Scientist: The target is an anti-sigma factor antagonist from Cyanophyceae, possibly one domain of it. Its site is awkward: a greasy helical surface edged with serines, a lysine and exposed backbone at a helix end. A binder has to bury the grease and still satisfy the polar edge. What do we start from?
Target sequence: MPPIATNSIVKVVRPSDSLNGNKINSFLKEVSEAISTETKAVLINLQDVIFMDSSGLGAIVSAFKTVCSVGVRFAICSINDQVKMLFELTGMDQVFDIFADQDEFVSKVLLS
Starting binder, 75 residues: SEAEILKRFFLFFAKRAKTKAEEGGLSEEKEKYFNDGRKKLEEKEKNATTLDDYDVLIVKMLILILEVAEAIMNQ

The predicted pose of the binder on its target:
């Protein structure tokens, strides 16, 4: 497998166990800082996110706007059942590119 | 622009709130309640000028969608 995931072309942002309150601003700052002239994709890895509410989803939408406004690809991976249900209820499963995990993103986006 | 992207999300969520409230089998009273709430947010969006305005409106519309979903499940 080529070692191109999580390098200068793909930036992975992996927020902690919840995406709420104080952590929203630091998450959005990290997303903004992940973008450079070489960045082709930002992958939000939610494997550590146990629970997400409407504020957390709002943060994901804000990250999407930041990444897409500069022409960079936005993707999400490793959502649990609670986050999946939130996305389905709000229709965001129809908007976001969602992958089971980081390996699936690499195989389908970078190697295909 | 970032504002255009956020406006597209707001409109997407407003349409979803409308569809769920009207197609969810709710009483006319509950349907009107949720439609009125949505329309108030749509009115506020007409005066939105900053990215922060849109962030707040998006979260409020998401809360509305989840309240509609809860009402549908509890009927």
């Amino acid at each position: 497998m080529p070692p191109i995931a999580t390098n200068s072309i793909v930036k992975v942002v992996r927020p902690s166990d919840s995406l709420n309150g104080n952590k929203i601003n630091s998450f959005l700052k990290e997303v903004s800082e992940a973008i450079s002239t070489e960045t082709k994709a930002v992958l939000i890895n939610l494997q550590d996110v146990i629970f997400m509410d409407s504020s957390g989803l709002g943060a994901i939408v804000s990250a999407f706007k930041t990444v897409c406004s500069v022409g960079v690809r936005f993707a999400i991976c490793s959502i649990n059942d609670q986050v999946k249900m939130l996305f389905e209820l709000t229709g965001m499963d129809q908007v976001f590119d969602i992958f089971a995990d980081q390996d699936e993103f690499v195989s389908k986006v970078l190697l295909s | 622009s970032e504002a255009e992207i956020l406006k597209r999300f707001f409109l997407f969520f407003a349409k979803r709130a409308k569809t769920k409230a009207e197609e969810g089998g709710l009483s006319e009273e509950k349907e009107k309640y949720f439609n009125d709430g949505r329309k108030k947010l749509e009115e506020k969006e007409k005066n939105a000028t900053t990215l922060d305005d849109y962030d707040v409106l998006i979260v409020k519309m998401l809360i509305l969608i989840l309240e509609v979903a809860e009402a549908i499940m509890n009927q």

Colleague: A helical minibinder. Helix 1 lays Ile5, Phe9, Phe12 and Phe13 on the target's nonpolar side chains, and its Arg16 hydrogen-bonds to the backbone of the target's Glu88 and Leu89. Helix 3 adds Asp55, Leu62, Ile65 and Leu66. Every structure and outcome we discuss is computed from interface modelling; none is measured.

Scientist: Step one is I5V/F12V, on helix 1. Ile5 touches the target's Phe64, Lys65, Cys68 and Ser69; Phe12 touches Gly91, Met92 and Val95. Is the double variant worth pursuing for binding?

Colleague: No, it is predicted to bind worse, so the start remains the current lead. The model finds no reliable pose to read contacts from. Both substitutions remove nonpolar bulk, which probably leaves the surface less well covered, but the pair can't be separated.

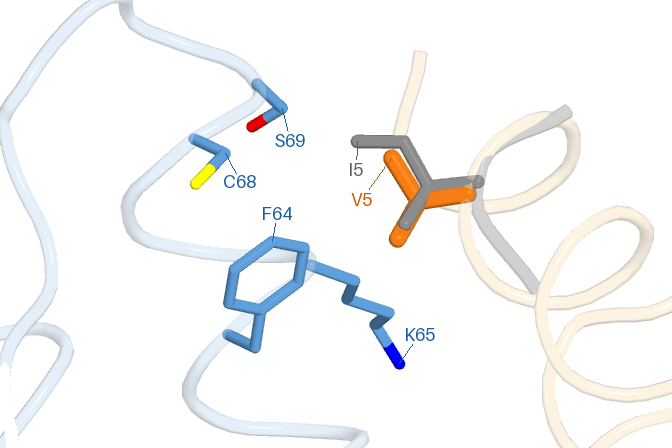
I5V, variant laid onto the earlier design's pose, near Phe64, Lys65, Cys68 and Ser69 (old side chain gray, new one orange, target blue). Dashes in these pictures mark polar contacts in a single prediction; a bond that most other predictions lack is treated as absent in the text.

Scientist: Next is D55Y, on helix 3. Asp55 hydrogen-bonds to the target's Ser62. Gain, loss or neutral?

Colleague: A large predicted gain, and D55Y becomes the current lead. Tyr55 gives up that hydrogen bond but lies against the target's Val61, Ser62 and Lys65. The likely reason is size: an aromatic ring covers far more surface than a short acid.

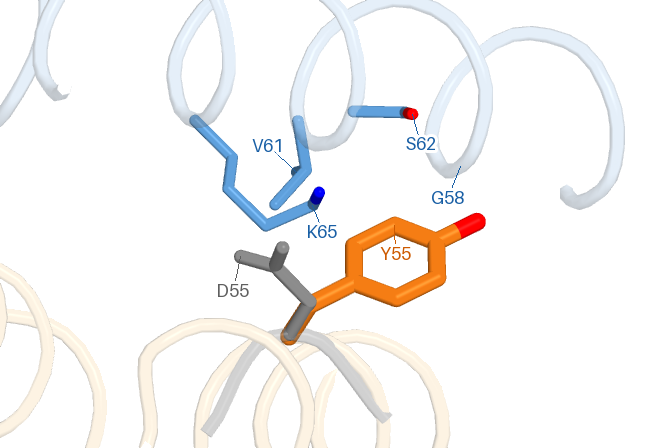
D55Y, with the old binder laid onto the new pose, beside Gly58, Val61, Ser62 and Lys65.

Scientist: On that lead, take A21V, in helix 1. Ala21 has no steady contact with the target. Does the substitution enhance binding?

Colleague: No, predicted binding is essentially unaltered, and the lead stays. Val21 makes no steady contact either, so a neutral result is unsurprising.

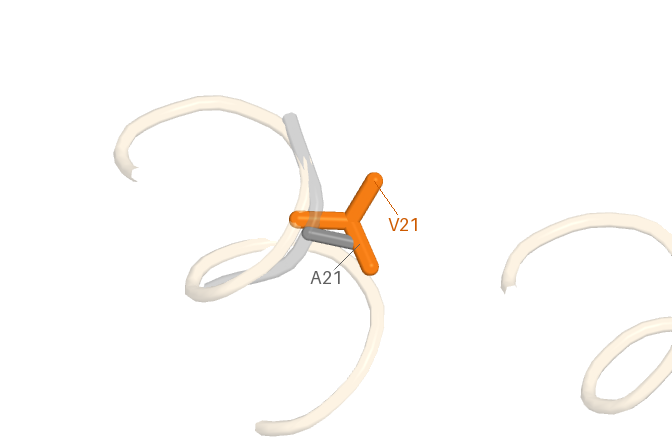
A21V, with no target residue close enough to be drawn.

Scientist: Now K20L/A21V. Lys20, also on helix 1, touches the target's Leu89. Rank the pair against the current lead: which binds more strongly?

Colleague: The lead, by a wide margin in the predictions, so it is kept. The variant has no dependable pose. A21V is neutral alone, so suspicion falls on K20L or on the combination. Leucine should suit a leucine neighbour, so the contacts don't explain the loss.

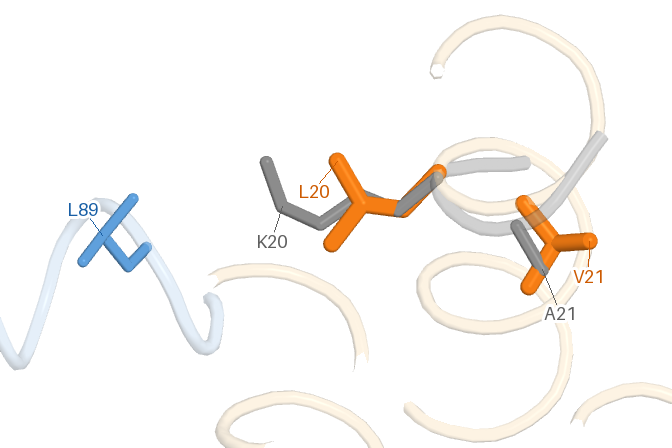
K20L/A21V, laid onto the earlier design's pose, near Leu89.

Scientist: What about F12Y by itself? In this lead, Phe12 packs against the target's Gly91, Gln94 and Val95. Is binding impaired?

Colleague: Yes, severely, according to the model, and the lead is unchanged. No trustworthy pose emerges. The added hydroxyl may sit poorly in a largely nonpolar contact, though so small a change hardly accounts for so large a drop.

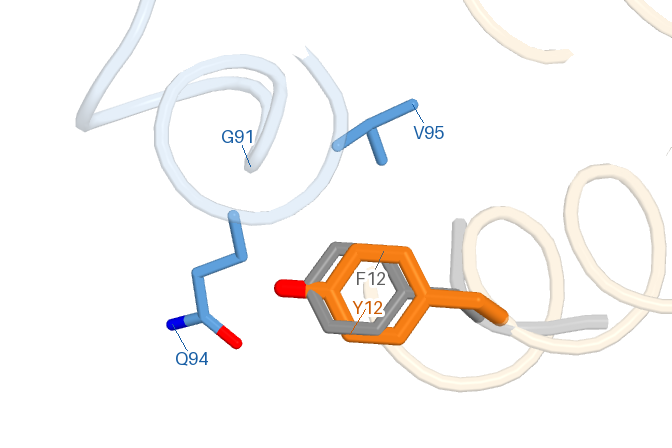
F12Y, near Gly91, Gln94 and Val95.

Scientist: Same position, same starting contacts, but F12R. Is that worth pursuing?

Colleague: No, it is expected to bind far worse, and the lead stands. Again the pose is unreliable. Arginine swaps an aromatic ring for a flexible, charged chain, which probably can't replace the ring's nonpolar contact with Val95.

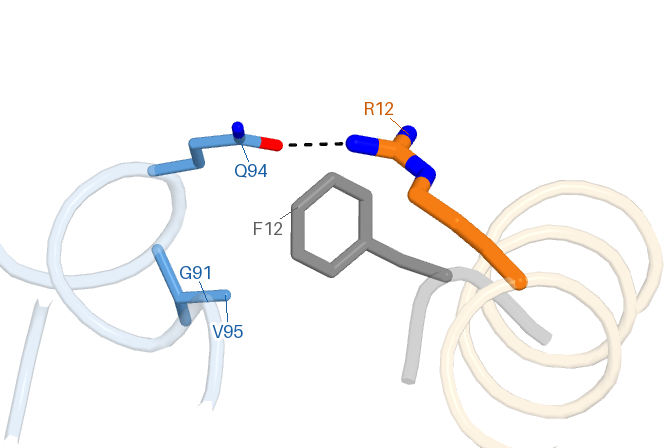
F12R, near Gly91, Gln94 and Val95.

Scientist: Then L6Y/L66E. Leu6, on helix 1, touches the target's Phe64; Leu66, on helix 3, touches Ser54, Leu86 and Thr90. How would you label it?

Colleague: A heavy predicted loss; the lead is retained. The model can't place this variant with confidence. A negative charge facing Leu86 is a plausible culprit, but L6Y changes too, so the blame isn't settled.

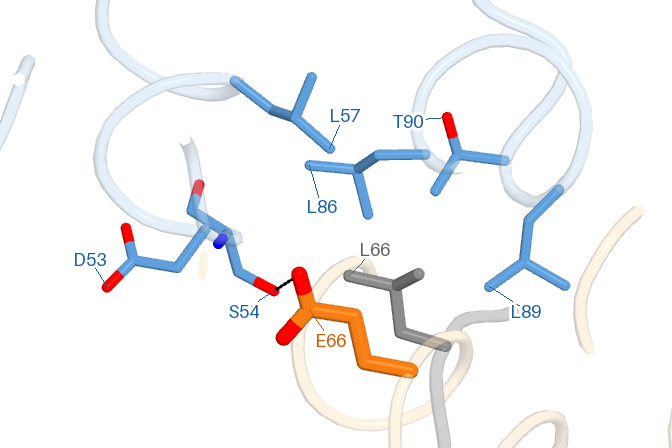
L66E, near Asp53, Ser54, Leu57, Leu86, Leu89 and Thr90.

Scientist: Consider E2P/A14S, both on helix 1. Glu2 touches the target's Cys68 and Ser69, while Ala14 has no steady contact. Does the pair enhance binding?

Colleague: Yes, the predicted binding is better, and E2P/A14S joins D55Y in the current lead. Pro2 touches the same two residues and Ser14 still touches nothing steadily, so the contacts don't explain the gain. Nor can it be assigned to either substitution.

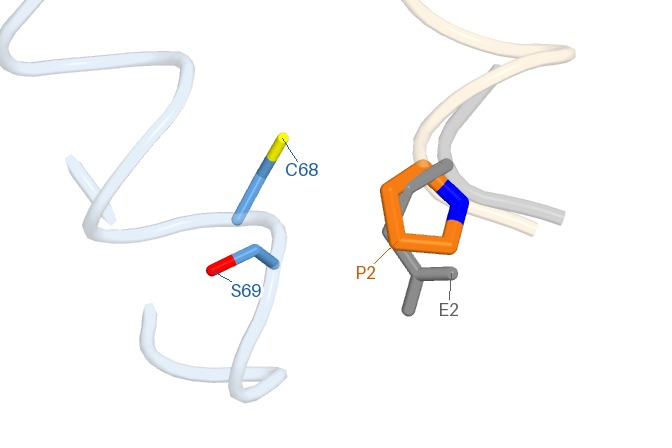
E2P, near Cys68 and Ser69.

Scientist: On this new lead, L66Y/A69I, both on helix 3. Leu66 still meets the target's Ser54, Leu86 and Thr90, and Ala69 meets Leu89. Which ranks higher?

Colleague: Neither; they look equivalent in the predictions, so the lead is kept. Tyr66 trades Thr90 for Asp53, while Ile69 keeps Leu89 and adds Thr90. Elsewhere, binder residues Pro2, Leu6 and Phe13 each lose a contact and Val59 gains two. Gains and losses probably offset one another.

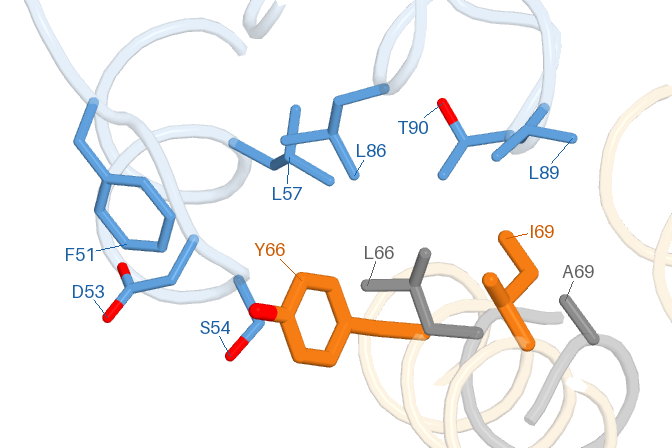
L66Y/A69I, near Phe51, Asp53, Ser54, Leu57, Leu86, Leu89 and Thr90.

Scientist: F12R returns, now with L62F. Phe12 touches the target's Gly91, Gln94 and Val95; Leu62, on helix 3, touches Thr90 and Met92. Is binding impaired?

Colleague: Yes, badly, by prediction, and the lead holds. There is no firm pose. F12R alone already does this much harm on the earlier lead, so the charged chain probably suffices to explain it. L62F remains unjudged.

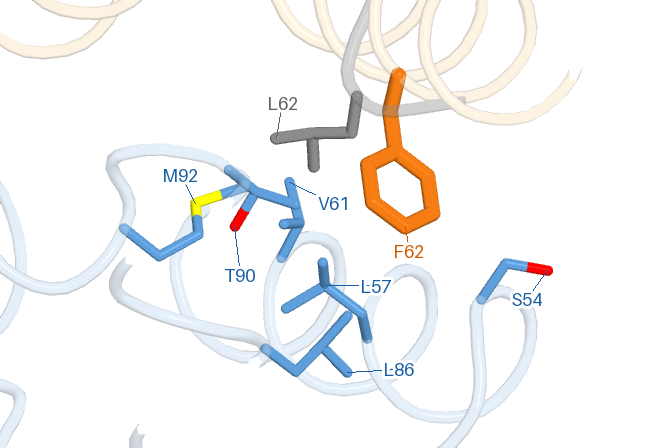
L62F, near Ser54, Leu57, Val61, Leu86, Thr90 and Met92.

Scientist: Next, P2Q/Y55I. Pro2 touches the target's Cys68 and Ser69; Tyr55 touches Val61, Ser62 and Lys65. Worth pursuing?

Colleague: No, the model has it binding far worse, so nothing is carried forward. Gln2 keeps only Ser69, Ile55 loses Ser62, and the binder's Leu51 lets go of Ser69. Isoleucine is nonpolar but smaller than tyrosine, so lost coverage is a reasonable inference, with P2Q possibly contributing.

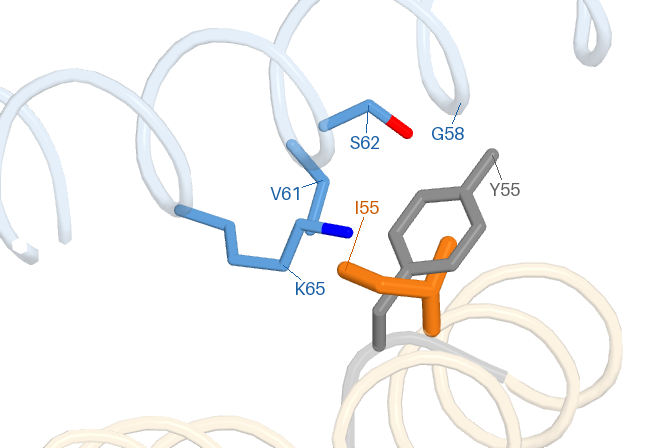
Y55I, near Gly58, Val61, Ser62 and Lys65.

Scientist: And Y55K/A69I? Tyr55 has those same three contacts, and Ala69 touches the target's Leu89. Gain, loss or neutral?

Colleague: Loss, and a large one as modelled; the lead stays put. The pose is too uncertain to interpret. A69I is tolerated alongside L66Y, which points towards Y55K without proving it. Lysine would bring a positive charge near the target's Lys65, where like charges repel.

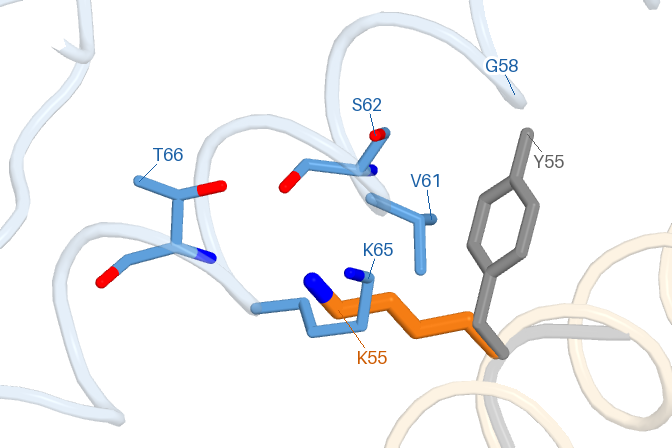
Y55K, laid onto the earlier design's pose, near Gly58, Val61, Ser62, Lys65 and Thr66.

Scientist: Try F9L/D52Q. Phe9, on helix 1, packs against the target's Phe64, Val95 and Phe96. Asp52, on helix 3, forms a salt bridge with Lys65. Does this enhance binding?

Colleague: No, it is predicted to reduce binding sharply, and the lead survives. No pose can be trusted here. Leucine is smaller than phenylalanine and glutamine has no charge to pair with Lys65; either could matter, and they aren't tested apart.

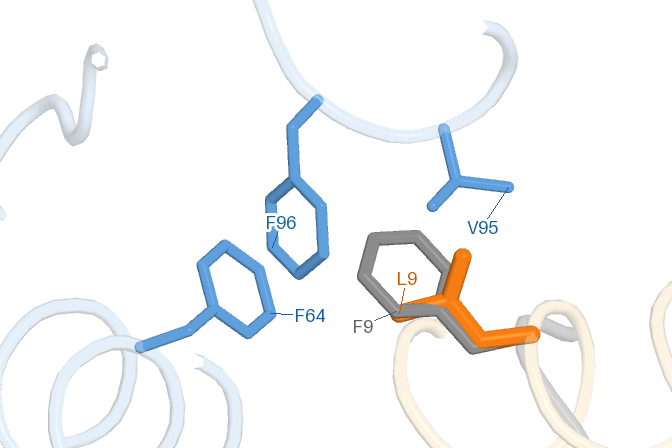
F9L, laid onto the earlier design's pose, near Phe64, Val95 and Phe96.

Scientist: F9K/Y55E alters two aromatics at once: Phe9, on the target's Phe64, Val95 and Phe96, and Tyr55, on Val61, Ser62 and Lys65. Against the current lead, which is stronger?

Colleague: The lead, by a large computed margin, so it remains. The variant's placement is unresolved. Glu55 could in principle attract Lys65, but any such benefit evidently doesn't rescue the pair. Losing two rings, one of them to a charge amid nonpolar neighbours, is the likely problem.

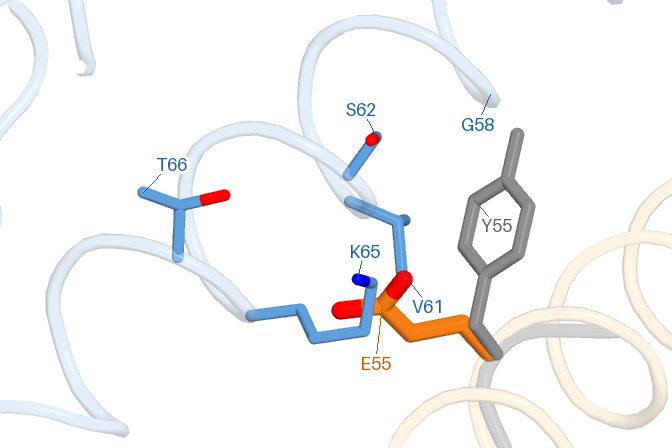
Y55E, laid onto the earlier design's pose, near Gly58, Val61, Ser62, Lys65 and Thr66.

Scientist: F9Y/R16K looks gentler. Phe9 has the same contacts as before. Arg16 hydrogen-bonds to the backbone of the target's Glu88, Leu89 and Thr90, and packs on Thr90 and Gly91. Is binding impaired?

Colleague: Yes, strongly, in the predictions, and the lead is unchanged. Once more there is no confident placement. Lysine keeps the positive charge but has fewer hydrogen-bonding groups than arginine, which may matter at this backbone. F9Y could share the blame.

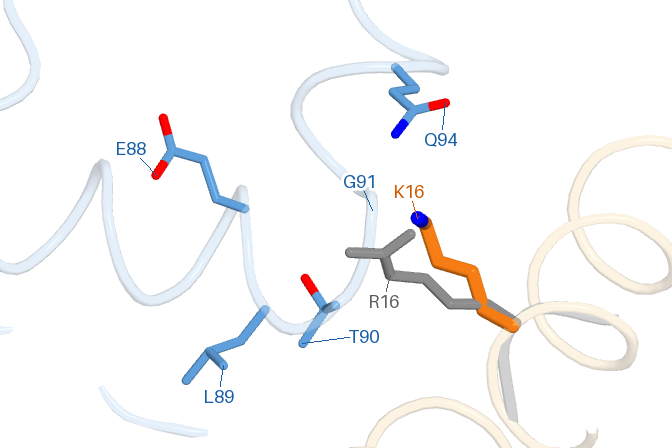
R16K, laid onto the earlier design's pose, near Glu88, Leu89, Thr90, Gly91 and Gln94.

Scientist: F12Y comes back, this time with I63D. Phe12 touches the target's Gly91, Gln94 and Val95; Ile63, on helix 3, only grazes Ser54. Is the pair worth pursuing?

Colleague: Yes, it is predicted to bind better, and F12Y/I63D enters the current lead. Tyr12 hydrogen-bonds to the backbone of Gly91 and keeps Val95; Asp63 hydrogen-bonds to Ser54. Polar groups meeting polar partners is the likely benefit. F12Y alone fails on an earlier lead, so its success here may depend on I63D or on the E2P/A14S background.

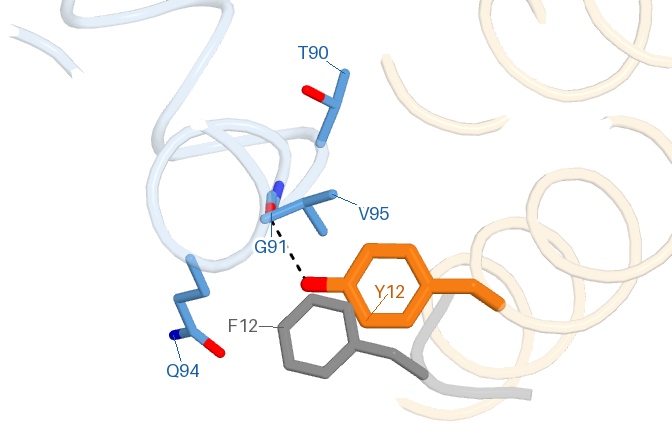
F12Y, near Thr90, Gly91, Gln94 and Val95.

Scientist: With that lead, R16E. Arg16 hydrogen-bonds to the backbone of the target's Glu88 and Leu89 and packs on Thr90 and Gly91. How do you label it?

Colleague: Loss, again large by prediction, and the lead is kept. Glu16 retains only a marginal contact with Thr90, and the backbone hydrogen bonds are gone. Reversing the charge beside the target's Glu88 probably adds repulsion. This is a single substitution, so the loss belongs to it.

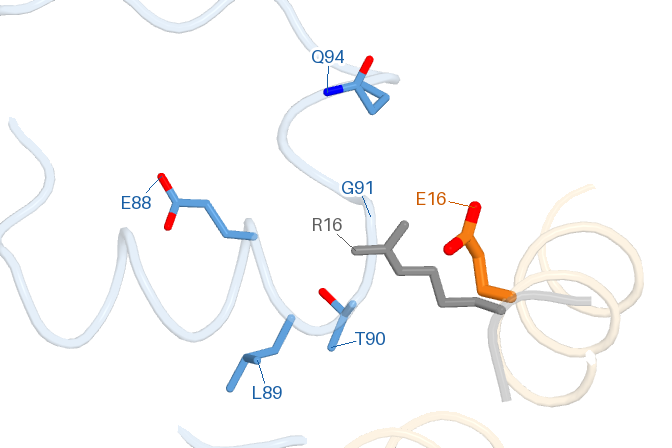
R16E, near Glu88, Leu89, Thr90, Gly91 and Gln94.

Scientist: So which design is the overall best?

Colleague: The one carrying E2P, F12Y, A14S, D55Y and I63D, predicted to be far better than the start. Whether it really binds is unknown.
Final binder: SPAEILKRFFLYFSKRAKTKAEEGGLSEEKEKYFNDGRKKLEEKEKNATTLDDYYVLIVKMLDLILEVAEAIMNQ

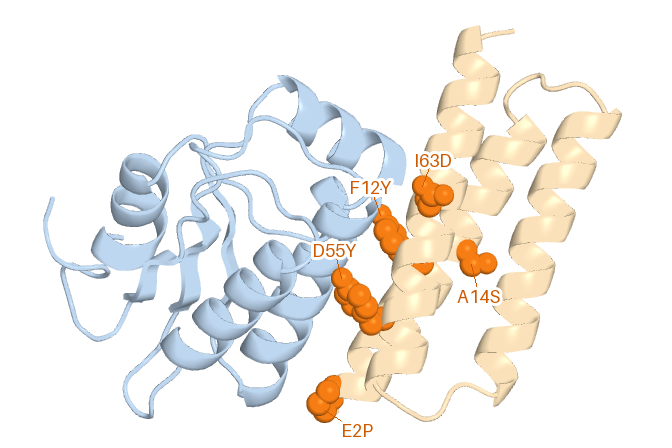
The whole final complex, target pale blue and binder pale orange, with side chains that differ from the start as orange spheres.

Scientist: What does this target want from a binder?

Colleague: The predictions favor a broad nonpolar face with a few well-placed polar contacts. On helix 1, position 9 appears to want phenylalanine, against the target's Val61, Phe64, Val95 and Phe96; leucine, lysine and tyrosine all fail there, though always with a partner substitution. Position 12 wants an aromatic ring. Arginine fails there even alone, and tyrosine works only in the later combination.

Position 16 favors arginine, for the backbone at Glu88 and Leu89. Glutamate clearly fails, and lysine is doubtful because F9Y accompanies it.

On helix 3, position 55 favors tyrosine, near Gly58 and Ser62. It beats aspartate outright, while isoleucine, lysine and glutamate appear only in losing pairs. Leu62 and Leu66 supply nonpolar contact; position 66 seems to accept tyrosine, while glutamate there is suspect. Asp63 suits Ser54, though its share of the gain is unproven.

What to avoid, then, is trimming the nonpolar residues, putting charge where an aromatic ring sits, or giving up Arg16's hold on the backbone.